The target is the DNA-binding domain of a bacterial LexA repressor, a family known for switching off DNA-damage response genes. The binder is a nanobody, a single antibody domain that reaches its target through three loops, CDR1, CDR2 and CDR3. Everything said here about structure and binding comes from computation; none of it has been measured. Residues are numbered sequentially along each chain shown, not by an antibody scheme.

Target sequence: MKMRFTDKQGQYLAFIYSYSKIHCRAPAEADIERYFKATPPTIHQMILKLEEKGLISRVPGQPRSIRLLIQPEELPILW
Starting binder sequence: QVQLQESGGGLVQPGGSLRLSCAASGTDVRISAMGWYRQAPGKERELVASIFGRGFPFYAESVEGRFTISRDNVKNTLYLQMNSLKPEDTAMYYCRDFFEDSWGQGTQVTVSS

This is the structural model for those sequences.
């Protein structure tokens, strides 16, 4: 059950995990924009929401500082 | 029990093309994060291309525009189409499943005039 996050939020979390696993560093917001084909304000608002919910941490103003705060087993399949 | 088996390597002239295949079992190439690495003699192993999610690829700068990564979900196989090959592309090429942290045995690509 995905009570901690919506289906859309889960997709963003799964992307962050997959990108980080492959590249050994967090995605920049531009990487997320390219994957989801969404505008910069839309991506930033999603990131703020995920942080507010305690699903990620980040350092404001520092690129590629996103870290997942949930276990990989909780993530949906990225589509 | 993930098994990855590369094929398609060989000797090719500069400017030529090769298509590498990585047949997978025990994992699903559609769902997993997959990639190709290469290791030239005397150099570190480096990521060449990766693909994950809805089939969104990433490429190392040195191969951008020349190589194409793809998946065949029916055959459960990862591919690397290599065009405009250069001598500096000479290396052992490895398939990797990032989620299972699994590697293939490698296939040799040699580009020689």
């Amino acid at each position: 059950m995905k009570m901690r996050f919506t289906d859309k939020q889960g997709q963003y979390l799964a992307f962050i995990y997959s990108y980080s696993k492959i590249h050994c560093r967090a995605p920049a917001e531009a990487d997320i924009e390219r994957y989801f084909k969404a505008t910069p304000p839309t991506i930033h608002q999603m990131i703020l929401k995920l942080e507010e919910k305690g699903l990620i941490s980040r350092v404001p103003g520092q690129p590629r500082s996103i870290r997942l705060l949930i276990q990989p087993e909780e993530l949906p399949i990225l589509w | 029990q993930v098994q990855l088996q590369e094929s398609g390597g060989g000797l090719v002239q500069p400017g030529g093309s090769l298509r590498l295949s990585c047949a997978a079992s025990g994992t699903d190439v559609r769902i997993s994060a997959m990639g190709w690495y290469r290791q030239a003699p005397g150099k570190e192993r480096e990521l060449v291309a990766s693909i994950f999610g809805r089939g969104f690829p990433f490429y190392a700068e040195s191969v951008e525009g020349r190589f194409t990564i793809s998946r065949d979900n029916v055959k459960n196989t990862l591919y690397l189409q290599m065009n405009s090959l250069k001598p500096e592309d000479t290396a052992m090429y490895y398939c990797r499943d990032f989620f299972e942290d699994s590697w293939g045995q490698g296939t040799q690509v040699t580009v020689s005039s």

How does the starting design sit? In the model, it covers a helical face of the target, around Phe15 to His23, together with Arg34, Tyr35 and the tail residues Ile77 to Trp79. From CDR1, binder Ile31 touches target Ile77, and Ala33 rests on Ile22. CDR2 does much of the work. Ser50 meets Ile22, and Phe52 nestles among Phe15, Ser18, Ile22 and Leu78. Arg54 reaches Tyr35 and Trp79 through both packing and hydrogen bonds, Phe56 covers Arg34 and Tyr35, and Phe58 lies against His23. From CDR3, Phe98 contacts Lys21 and Ile22, while Phe99 contacts Tyr17 and Ser18.

Each variant below is built on the running best, which changes only when a variant is predicted to beat it.

p.Asp101Glu

Problem: Asp101 sits in CDR3, near the target but without a steady partner. Does p.Asp101Glu, which keeps the negative charge and lengthens the side chain, help?

Solution: The variant is predicted to bind worse, so the starting design remains the running best. Yet Glu101 does find a partner: it packs against target Lys21 and forms a salt bridge with it. The contacts don't explain the loss. A new salt bridge is evidently no guarantee of a better prediction.

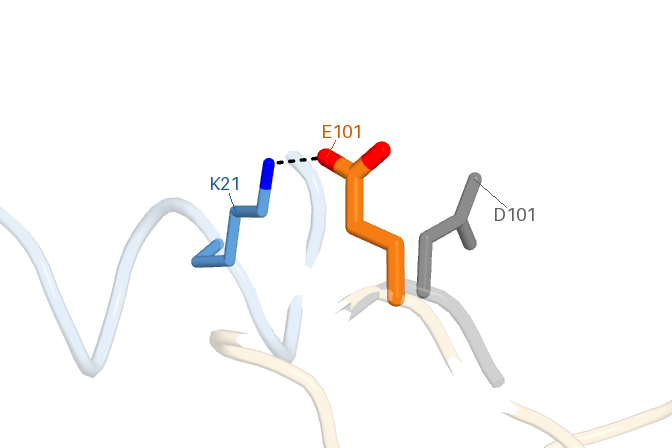
Binder p.Asp101Glu beside target Lys21, with the old side chain in gray, the new one in orange and the target in blue. Throughout, dashed lines are the polar contacts of just the one model drawn; some don't hold up in repeat predictions, and the text doesn't count them.

p.Phe58Asp

Problem: Phe58 lies in CDR2. What happens when p.Phe58Asp trades a large, greasy ring for a small acid?

Solution: Predicted affinity rises, and Asp58 is carried forward. Phe58 only packed on target His23. Asp58 keeps that contact, adds a hydrogen bond to His23 and makes a salt bridge with Arg34. Nearby, binder Phe56 also gains contact with Phe15. A likely reason is charge: an acid suits a spot beside a basic arginine better than a ring does.

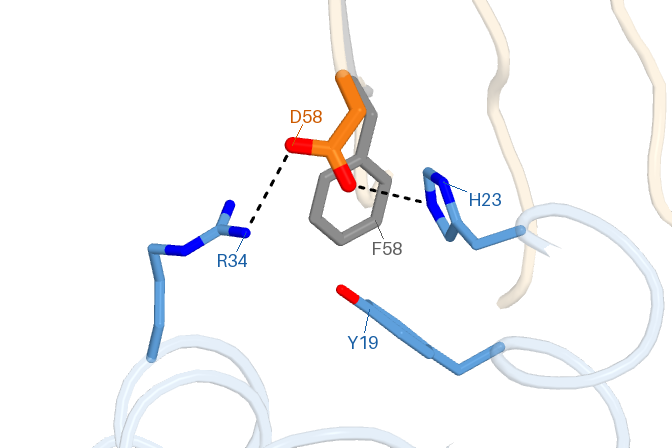
Binder p.Phe58Asp with target residues Tyr19, His23 and Arg34.

p.Phe98Trp

Problem: Phe98 is a CDR3 aromatic. Would p.Phe98Trp, with a still larger aromatic surface, hold on more firmly?

Solution: This variant is predicted to bind worse, and Phe98 stays. Trp98 touches the same two target residues as before, Lys21 and Ile22, and binder Ile31 even picks up Trp79. The contact list therefore shows no clear fault. Perhaps the bulkier side chain fits less comfortably in the same place.

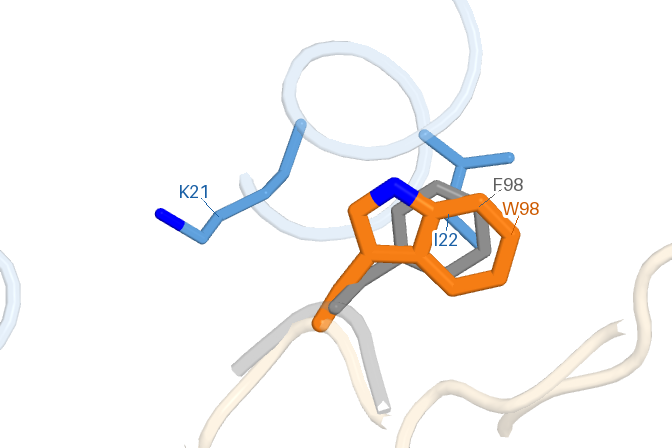
Binder p.Phe98Trp with target residues Lys21 and Ile22.

p.Phe98Ile

Problem: If larger is one direction to explore at position 98, smaller is the other. Can p.Phe98Ile do the job with a compact, greasy side chain that has no ring?

Solution: Predicted affinity falls, and by a large margin; the running best is unchanged. Ile98 still reaches Lys21 and Ile22, so the loss isn't a matter of missing partners. One plausible reading is that the flat aromatic ring matters here, since isoleucine stays hydrophobic but offers no such surface.

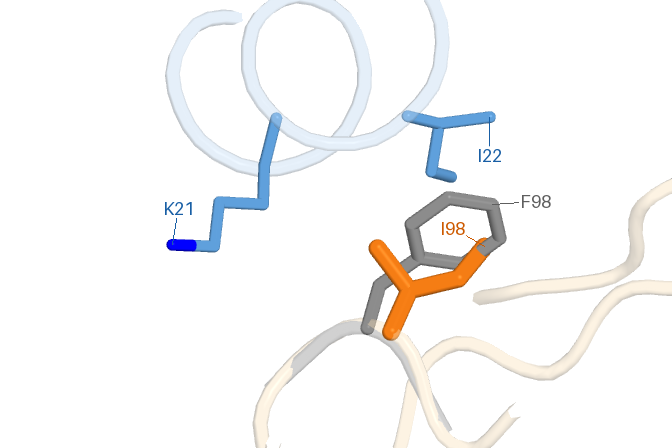
Binder p.Phe98Ile with target residues Lys21 and Ile22.

p.Arg54Leu + p.Asp58Leu

Problem: Both mutations fall in CDR2, and each replaces a charged side chain with a greasy one. Can p.Arg54Leu + p.Asp58Leu make up in hydrophobicity what it gives up in charge?

Solution: The variant is predicted to bind far worse and is dropped. Arg54 had packed on target Tyr35 and Trp79, with hydrogen bonds to both, while Asp58 had paired with His23 and Arg34. With two leucines, the model no longer settles on a reliable placement, so there are no new contacts to read. Leucine can replace neither the charge nor the polar bonds, which probably contributes, but the pair cannot show which mutation costs more.

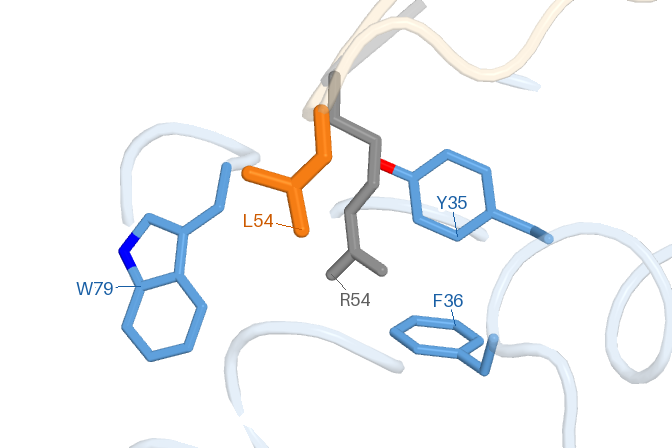
Binder p.Arg54Leu with target residues Tyr35, Phe36 and Trp79.

p.Ser50Arg

Problem: Ser50 is a small residue in CDR2. Is there room, and use, for the long, positively charged side chain of p.Ser50Arg?

Solution: Predicted affinity drops sharply, and Ser50 is retained. Serine sat against target Ile22; with arginine, the modelled complex loses its dependable placement altogether. Size and charge probably both count against Arg50, because its neighbor Ile22 is hydrophobic and offers the charge nothing to pair with.

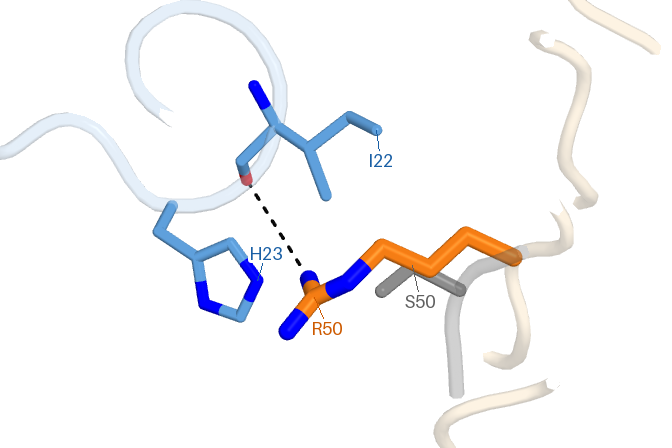
Binder p.Ser50Arg with target residues Ile22 and His23.

p.Phe52Met

Problem: Phe52 occupies the middle of CDR2. Does p.Phe52Met, exchanging a rigid ring for a flexible hydrophobic chain, weaken the center of the interface or improve it?

Solution: The variant is predicted to bind better, and Met52 joins Asp58 in the running best. Its partners are exactly those Phe52 had just before: target Phe15, Ser18, Tyr19, Ile22 and Leu78. Since the list is identical, the contacts alone don't account for the gain. Methionine's flexibility may let it fit this mixed hydrophobic group more easily.

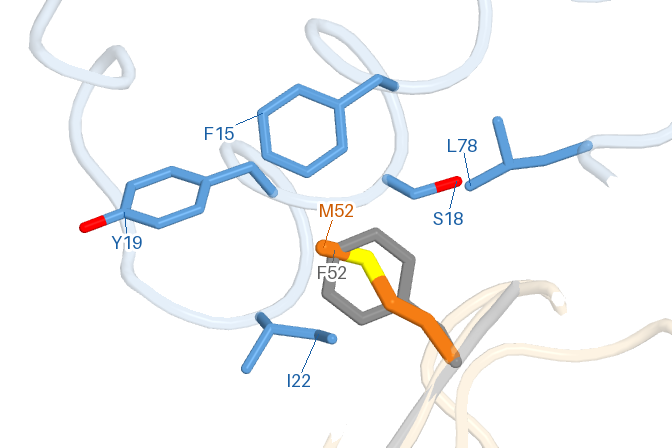
Binder p.Phe52Met with target residues Phe15, Ser18, Tyr19, Ile22 and Leu78.

p.Phe99Ile + p.Asp101Glu

Problem: Two CDR3 residues change together. Could p.Phe99Ile + p.Asp101Glu combine a slimmer hydrophobic residue with a longer acid to good effect?

Solution: Predicted affinity falls, so neither mutation is kept. Ile99 holds on to target Tyr17 but loses Ser18. Glu101 forms a salt bridge with Lys21, and binder Ile31 gains Trp79. The loss of the ring at position 99 may hurt, but p.Asp101Glu also scored worse by itself earlier, so the blame cannot be divided.

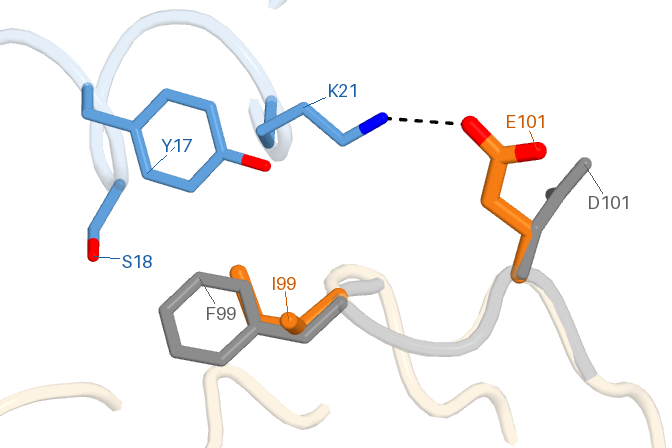
Binder p.Phe99Ile + p.Asp101Glu with target residues Tyr17, Ser18 and Lys21.

p.Asp28Ser + p.Asp101Glu

Problem: Asp28 is in CDR1, away from any steady target contact. What does p.Asp28Ser + p.Asp101Glu do, removing one negative charge there and extending another in CDR3?

Solution: It is predicted to bind far worse, and the running best stands. Glu101 again packs on target Lys21 and forms a salt bridge with it, whereas Ser28 touches nothing steadily, just like Asp28. However, the whole binder shifts in the model: Ile31 loses Ile77, and Phe99 loses Ser18. That shift may explain the drop, though which mutation brings it about remains unresolved.

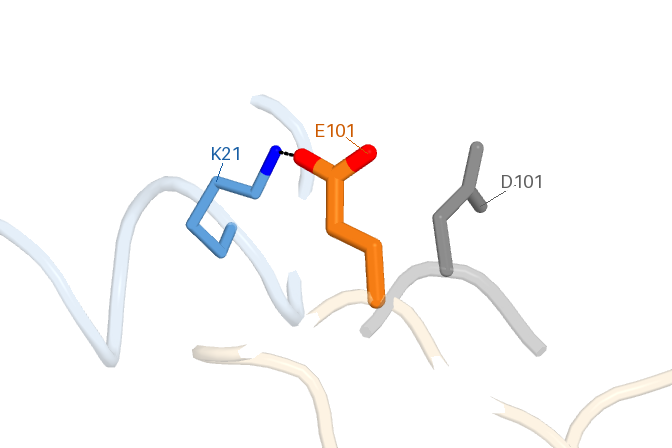
Binder p.Asp101Glu from the double variant, with target Lys21.

p.Ile31Thr + p.Asp58Glu

Problem: One mutation makes a CDR1 residue more polar; the other lengthens the CDR2 acid. Is p.Ile31Thr + p.Asp58Glu an improvement on the running best?

Solution: Yes, predicted affinity rises, and both mutations are carried forward. Thr31 keeps the contact with target Ile77 despite being less greasy. Glu58 keeps the hydrogen bond to His23 and forms a salt bridge with Arg34, which Asp58 was no longer making in the latest running best. Binder Phe56 lets go of Phe15. The longer acid may reach Arg34 more readily, but the two mutations came together, so neither can claim the gain.

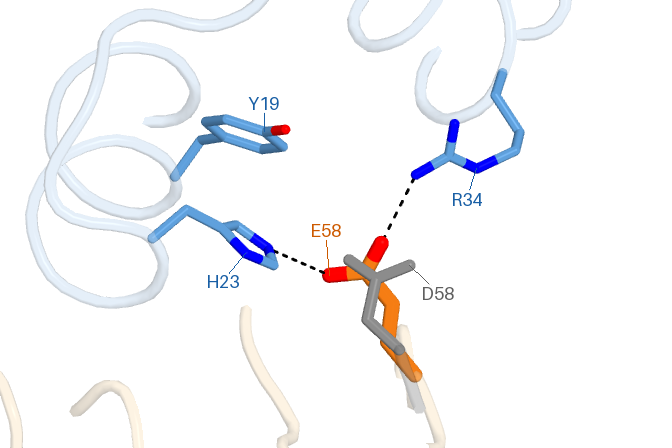
Binder p.Asp58Glu with target residues Tyr19, His23 and Arg34.

p.Gly53Gln + p.Phe98Tyr

Problem: Gly53 has no side chain and sits in CDR2. Does p.Gly53Gln + p.Phe98Tyr profit from a new polar side chain there and a hydroxyl group in CDR3?

Solution: The variant is predicted to bind much worse and is set aside. On paper it gains a good deal. Gln53 forms a hydrogen bond to target Ser18 and packs on Ile77 and Leu78, where glycine had made only slight contact with Tyr35 and Leu78. Tyr98 keeps Lys21 and Ile22, binder Met52 gains Tyr35, and Asp101 pairs with Lys21. The added contacts don't explain the loss; a bulkier residue in place of glycine may simply strain the fit.

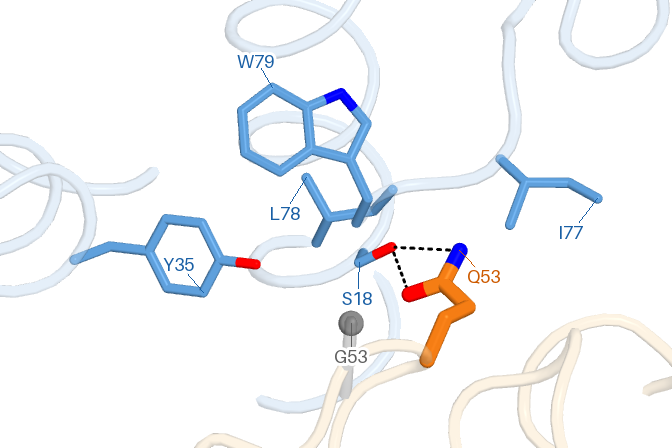
Binder p.Gly53Gln with target residues Ser18, Tyr35, Ile77, Leu78 and Trp79.

p.Phe56Asp

Problem: An acid near Arg34 served well at position 58. Phe56, also in CDR2, lies over the same arginine, so does p.Phe56Asp repeat the success?

Solution: It doesn't: predicted affinity falls steeply, and Phe56 remains. The ring had covered target Arg34 and Tyr35, whereas Asp56 makes no steady contact at all. The salt bridge between binder Glu58 and Arg34 disappears as well, and a backbone hydrogen bond from Arg54 to Tyr35 is the only gain. The small acid probably cannot replace the broad surface of the ring.

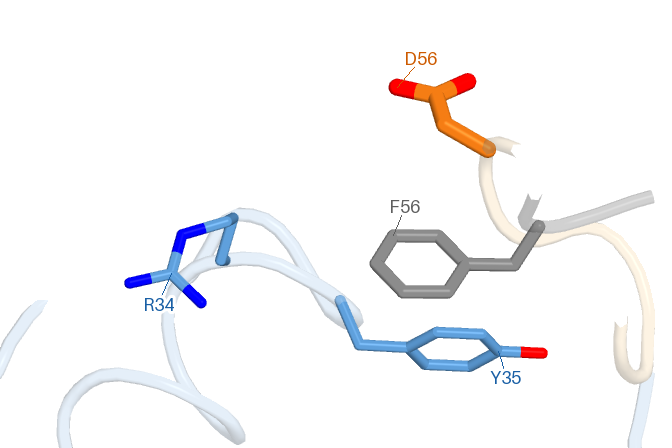
Binder p.Phe56Asp with target residues Arg34 and Tyr35.

p.Phe98Tyr

Problem: What does the CDR3 mutation p.Phe98Tyr do alone, without a change at Gly53?

Solution: It is predicted to bind worse, so Phe98 holds its place. Tyr98 keeps target Lys21 and Ile22, and binder Asp101 gains a salt bridge with Lys21. The ring survives, so the added polar hydroxyl is the likelier burden beside hydrophobic Ile22. The fall is smaller than when Gln53 was also present, which suggests that Gln53 added a cost of its own.

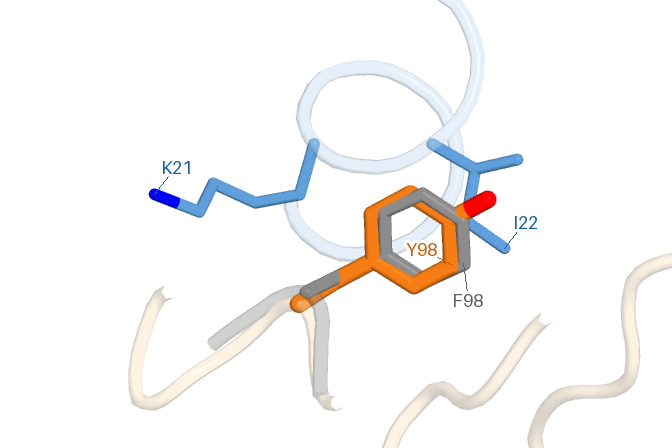
Binder p.Phe98Tyr with target residues Lys21 and Ile22.

p.Phe99Trp

Problem: Next door in CDR3, can p.Phe99Trp use a larger ring system to cover more of the target?

Solution: Predicted affinity falls by a wide margin, and the mutation is rejected. Trp99 stays on target Tyr17, reaches Leu75 and hydrogen-bonds to Ser18, though it no longer packs on Ser18. Binder Asp101 also pairs with Lys21. More partners, then, but a poorer prediction; tryptophan's extra bulk may be too much for this spot.

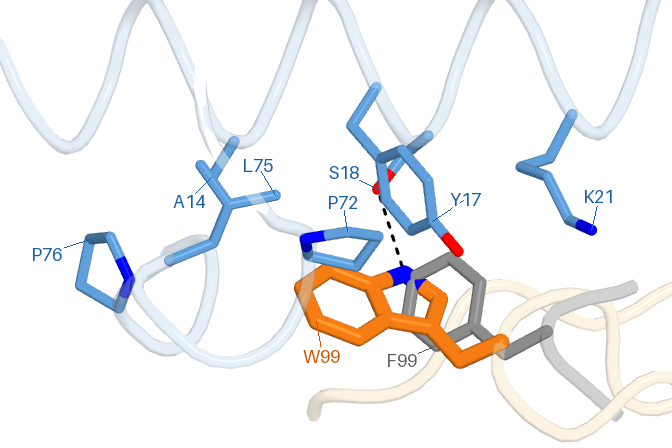
Binder p.Phe99Trp with target residues Ala14, Tyr17, Ser18, Lys21, Pro72, Leu75 and Pro76.

p.Phe99Tyr

Problem: Is p.Phe99Tyr a gentler choice, keeping the ring's size nearly the same and adding one polar group?

Solution: The variant is still predicted to bind worse, though not as drastically as with tryptophan, and Phe99 stays. Tyr99 preserves the packing on target Tyr17 and Ser18 and adds a hydrogen bond to Ser18. That bond evidently doesn't pay for itself in the prediction. The cost of burying a polar hydroxyl is one possible reason.

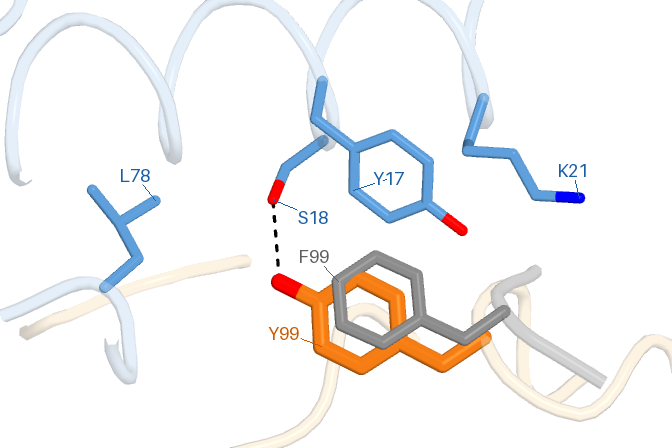
Binder p.Phe99Tyr with target residues Tyr17, Ser18, Lys21 and Leu78.

p.Met52Phe

Problem: Other parts of the interface have changed since methionine entered CDR2. Does p.Met52Phe, restoring the original ring, now fare any better?

Solution: No, it is predicted to bind worse, and Met52 is kept. Phe52 still touches target Phe15, Ser18, Ile22 and Leu78 but misses Tyr19, which Met52 reaches. Methionine's preference thus holds in both directions, consistent with a flexible side chain suiting this group of neighbors.

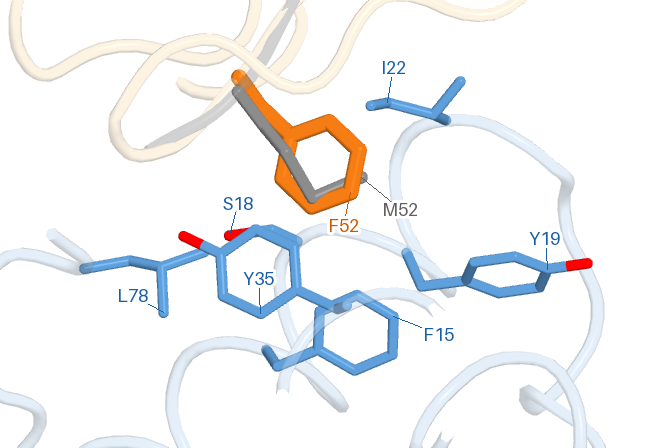
Binder p.Met52Phe with target residues Phe15, Ser18, Tyr19, Ile22, Tyr35 and Leu78.

p.Gly53Ile

Problem: Gly53 lies near the target's hydrophobic tail. Could p.Gly53Ile give CDR2 a useful greasy grip there?

Solution: Predicted affinity falls heavily, leaving Gly53 in place. Ile53 does pack on target Leu78, and binder Phe56 regains Phe15, but Thr31 loses Ile77. As with glutamine, new contact at position 53 accompanies a poorer result, so the added bulk itself is a reasonable suspect.

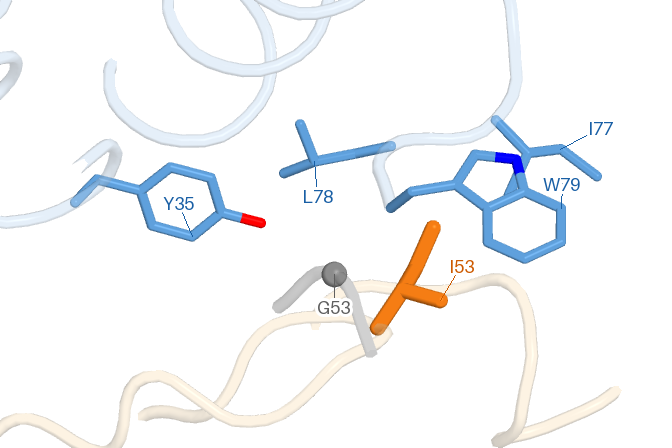
Binder p.Gly53Ile with target residues Tyr35, Ile77, Leu78 and Trp79.

p.Ala33Leu

Problem: Ala33 is a small CDR1 residue. Does p.Ala33Leu gain by filling more space with hydrophobic surface?

Solution: The variant is predicted to bind worse, and Ala33 remains. Leu33 keeps target Ile22 and adds Ser18, but its neighbors pay: binder Met52 loses Ser18 and Ile22, gaining only Tyr35, and Phe99 loses Ser18. The larger side chain seems to take over surface that Met52 and Phe99 were already using.

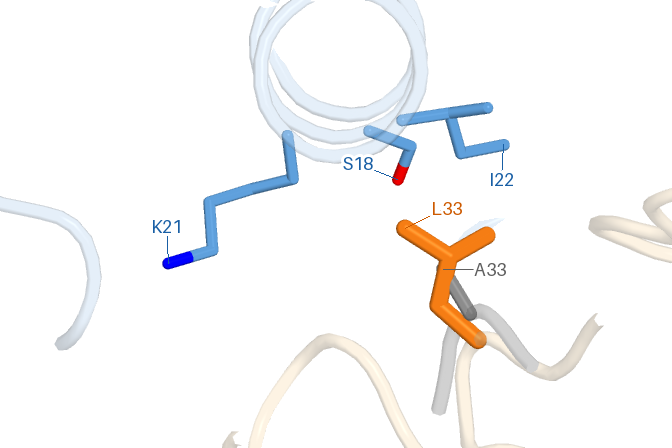
Binder p.Ala33Leu with target residues Ser18, Lys21 and Ile22.

The overall best is therefore the design carrying p.Ile31Thr + p.Phe52Met + p.Phe58Glu relative to the start, and it is predicted to bind far better than the starting design.

Final binder sequence: QVQLQESGGGLVQPGGSLRLSCAASGTDVRTSAMGWYRQAPGKERELVASIMGRGFPEYAESVEGRFTISRDNVKNTLYLQMNSLKPEDTAMYYCRDFFEDSWGQGTQVTVSS

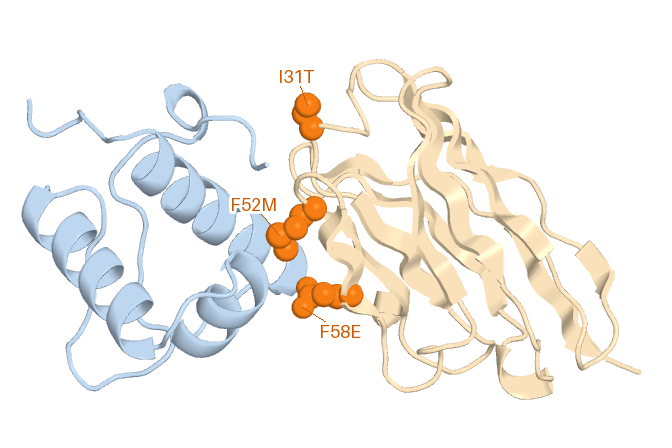
The whole final complex, with the target in pale blue, the binder in pale orange and the side chains that differ from the start as orange spheres.

What this target wants from a binder

The predictions favor a hydrophobic core with one well-placed acid. At position 52, flexible methionine beats phenylalanine among target Phe15, Ser18, Tyr19, Ile22 and Leu78, a result seen in both directions. At position 58, an acid suits His23 and Arg34: aspartate improves on phenylalanine, while glutamate's further gain came alongside p.Ile31Thr and is not proven separately. Position 31 tolerates threonine against Ile77, but its own effect is unknown.

Phenylalanine is favored at 98, over Lys21 and Ile22, and at 99, over Tyr17 and Ser18. Larger, more polar or ringless substitutes all fare worse, although isoleucine at 99 was tried only with p.Asp101Glu. Phenylalanine also looks valuable at 56, over Arg34 and Tyr35, where aspartate was the only alternative tried. Arg54 appears worth keeping near Trp79, though it was tested only together with a change at 58.

Small residues are favored at 33, 50 and 53, where every larger replacement did worse, with glutamine at 53 seen only alongside p.Phe98Tyr. Finally, be wary of chasing Lys21 with a longer acid at 101. That salt bridge forms readily in the models, yet no variant that gains it is predicted to bind better. Counting new contacts is a poor substitute for asking whether the whole interface still fits.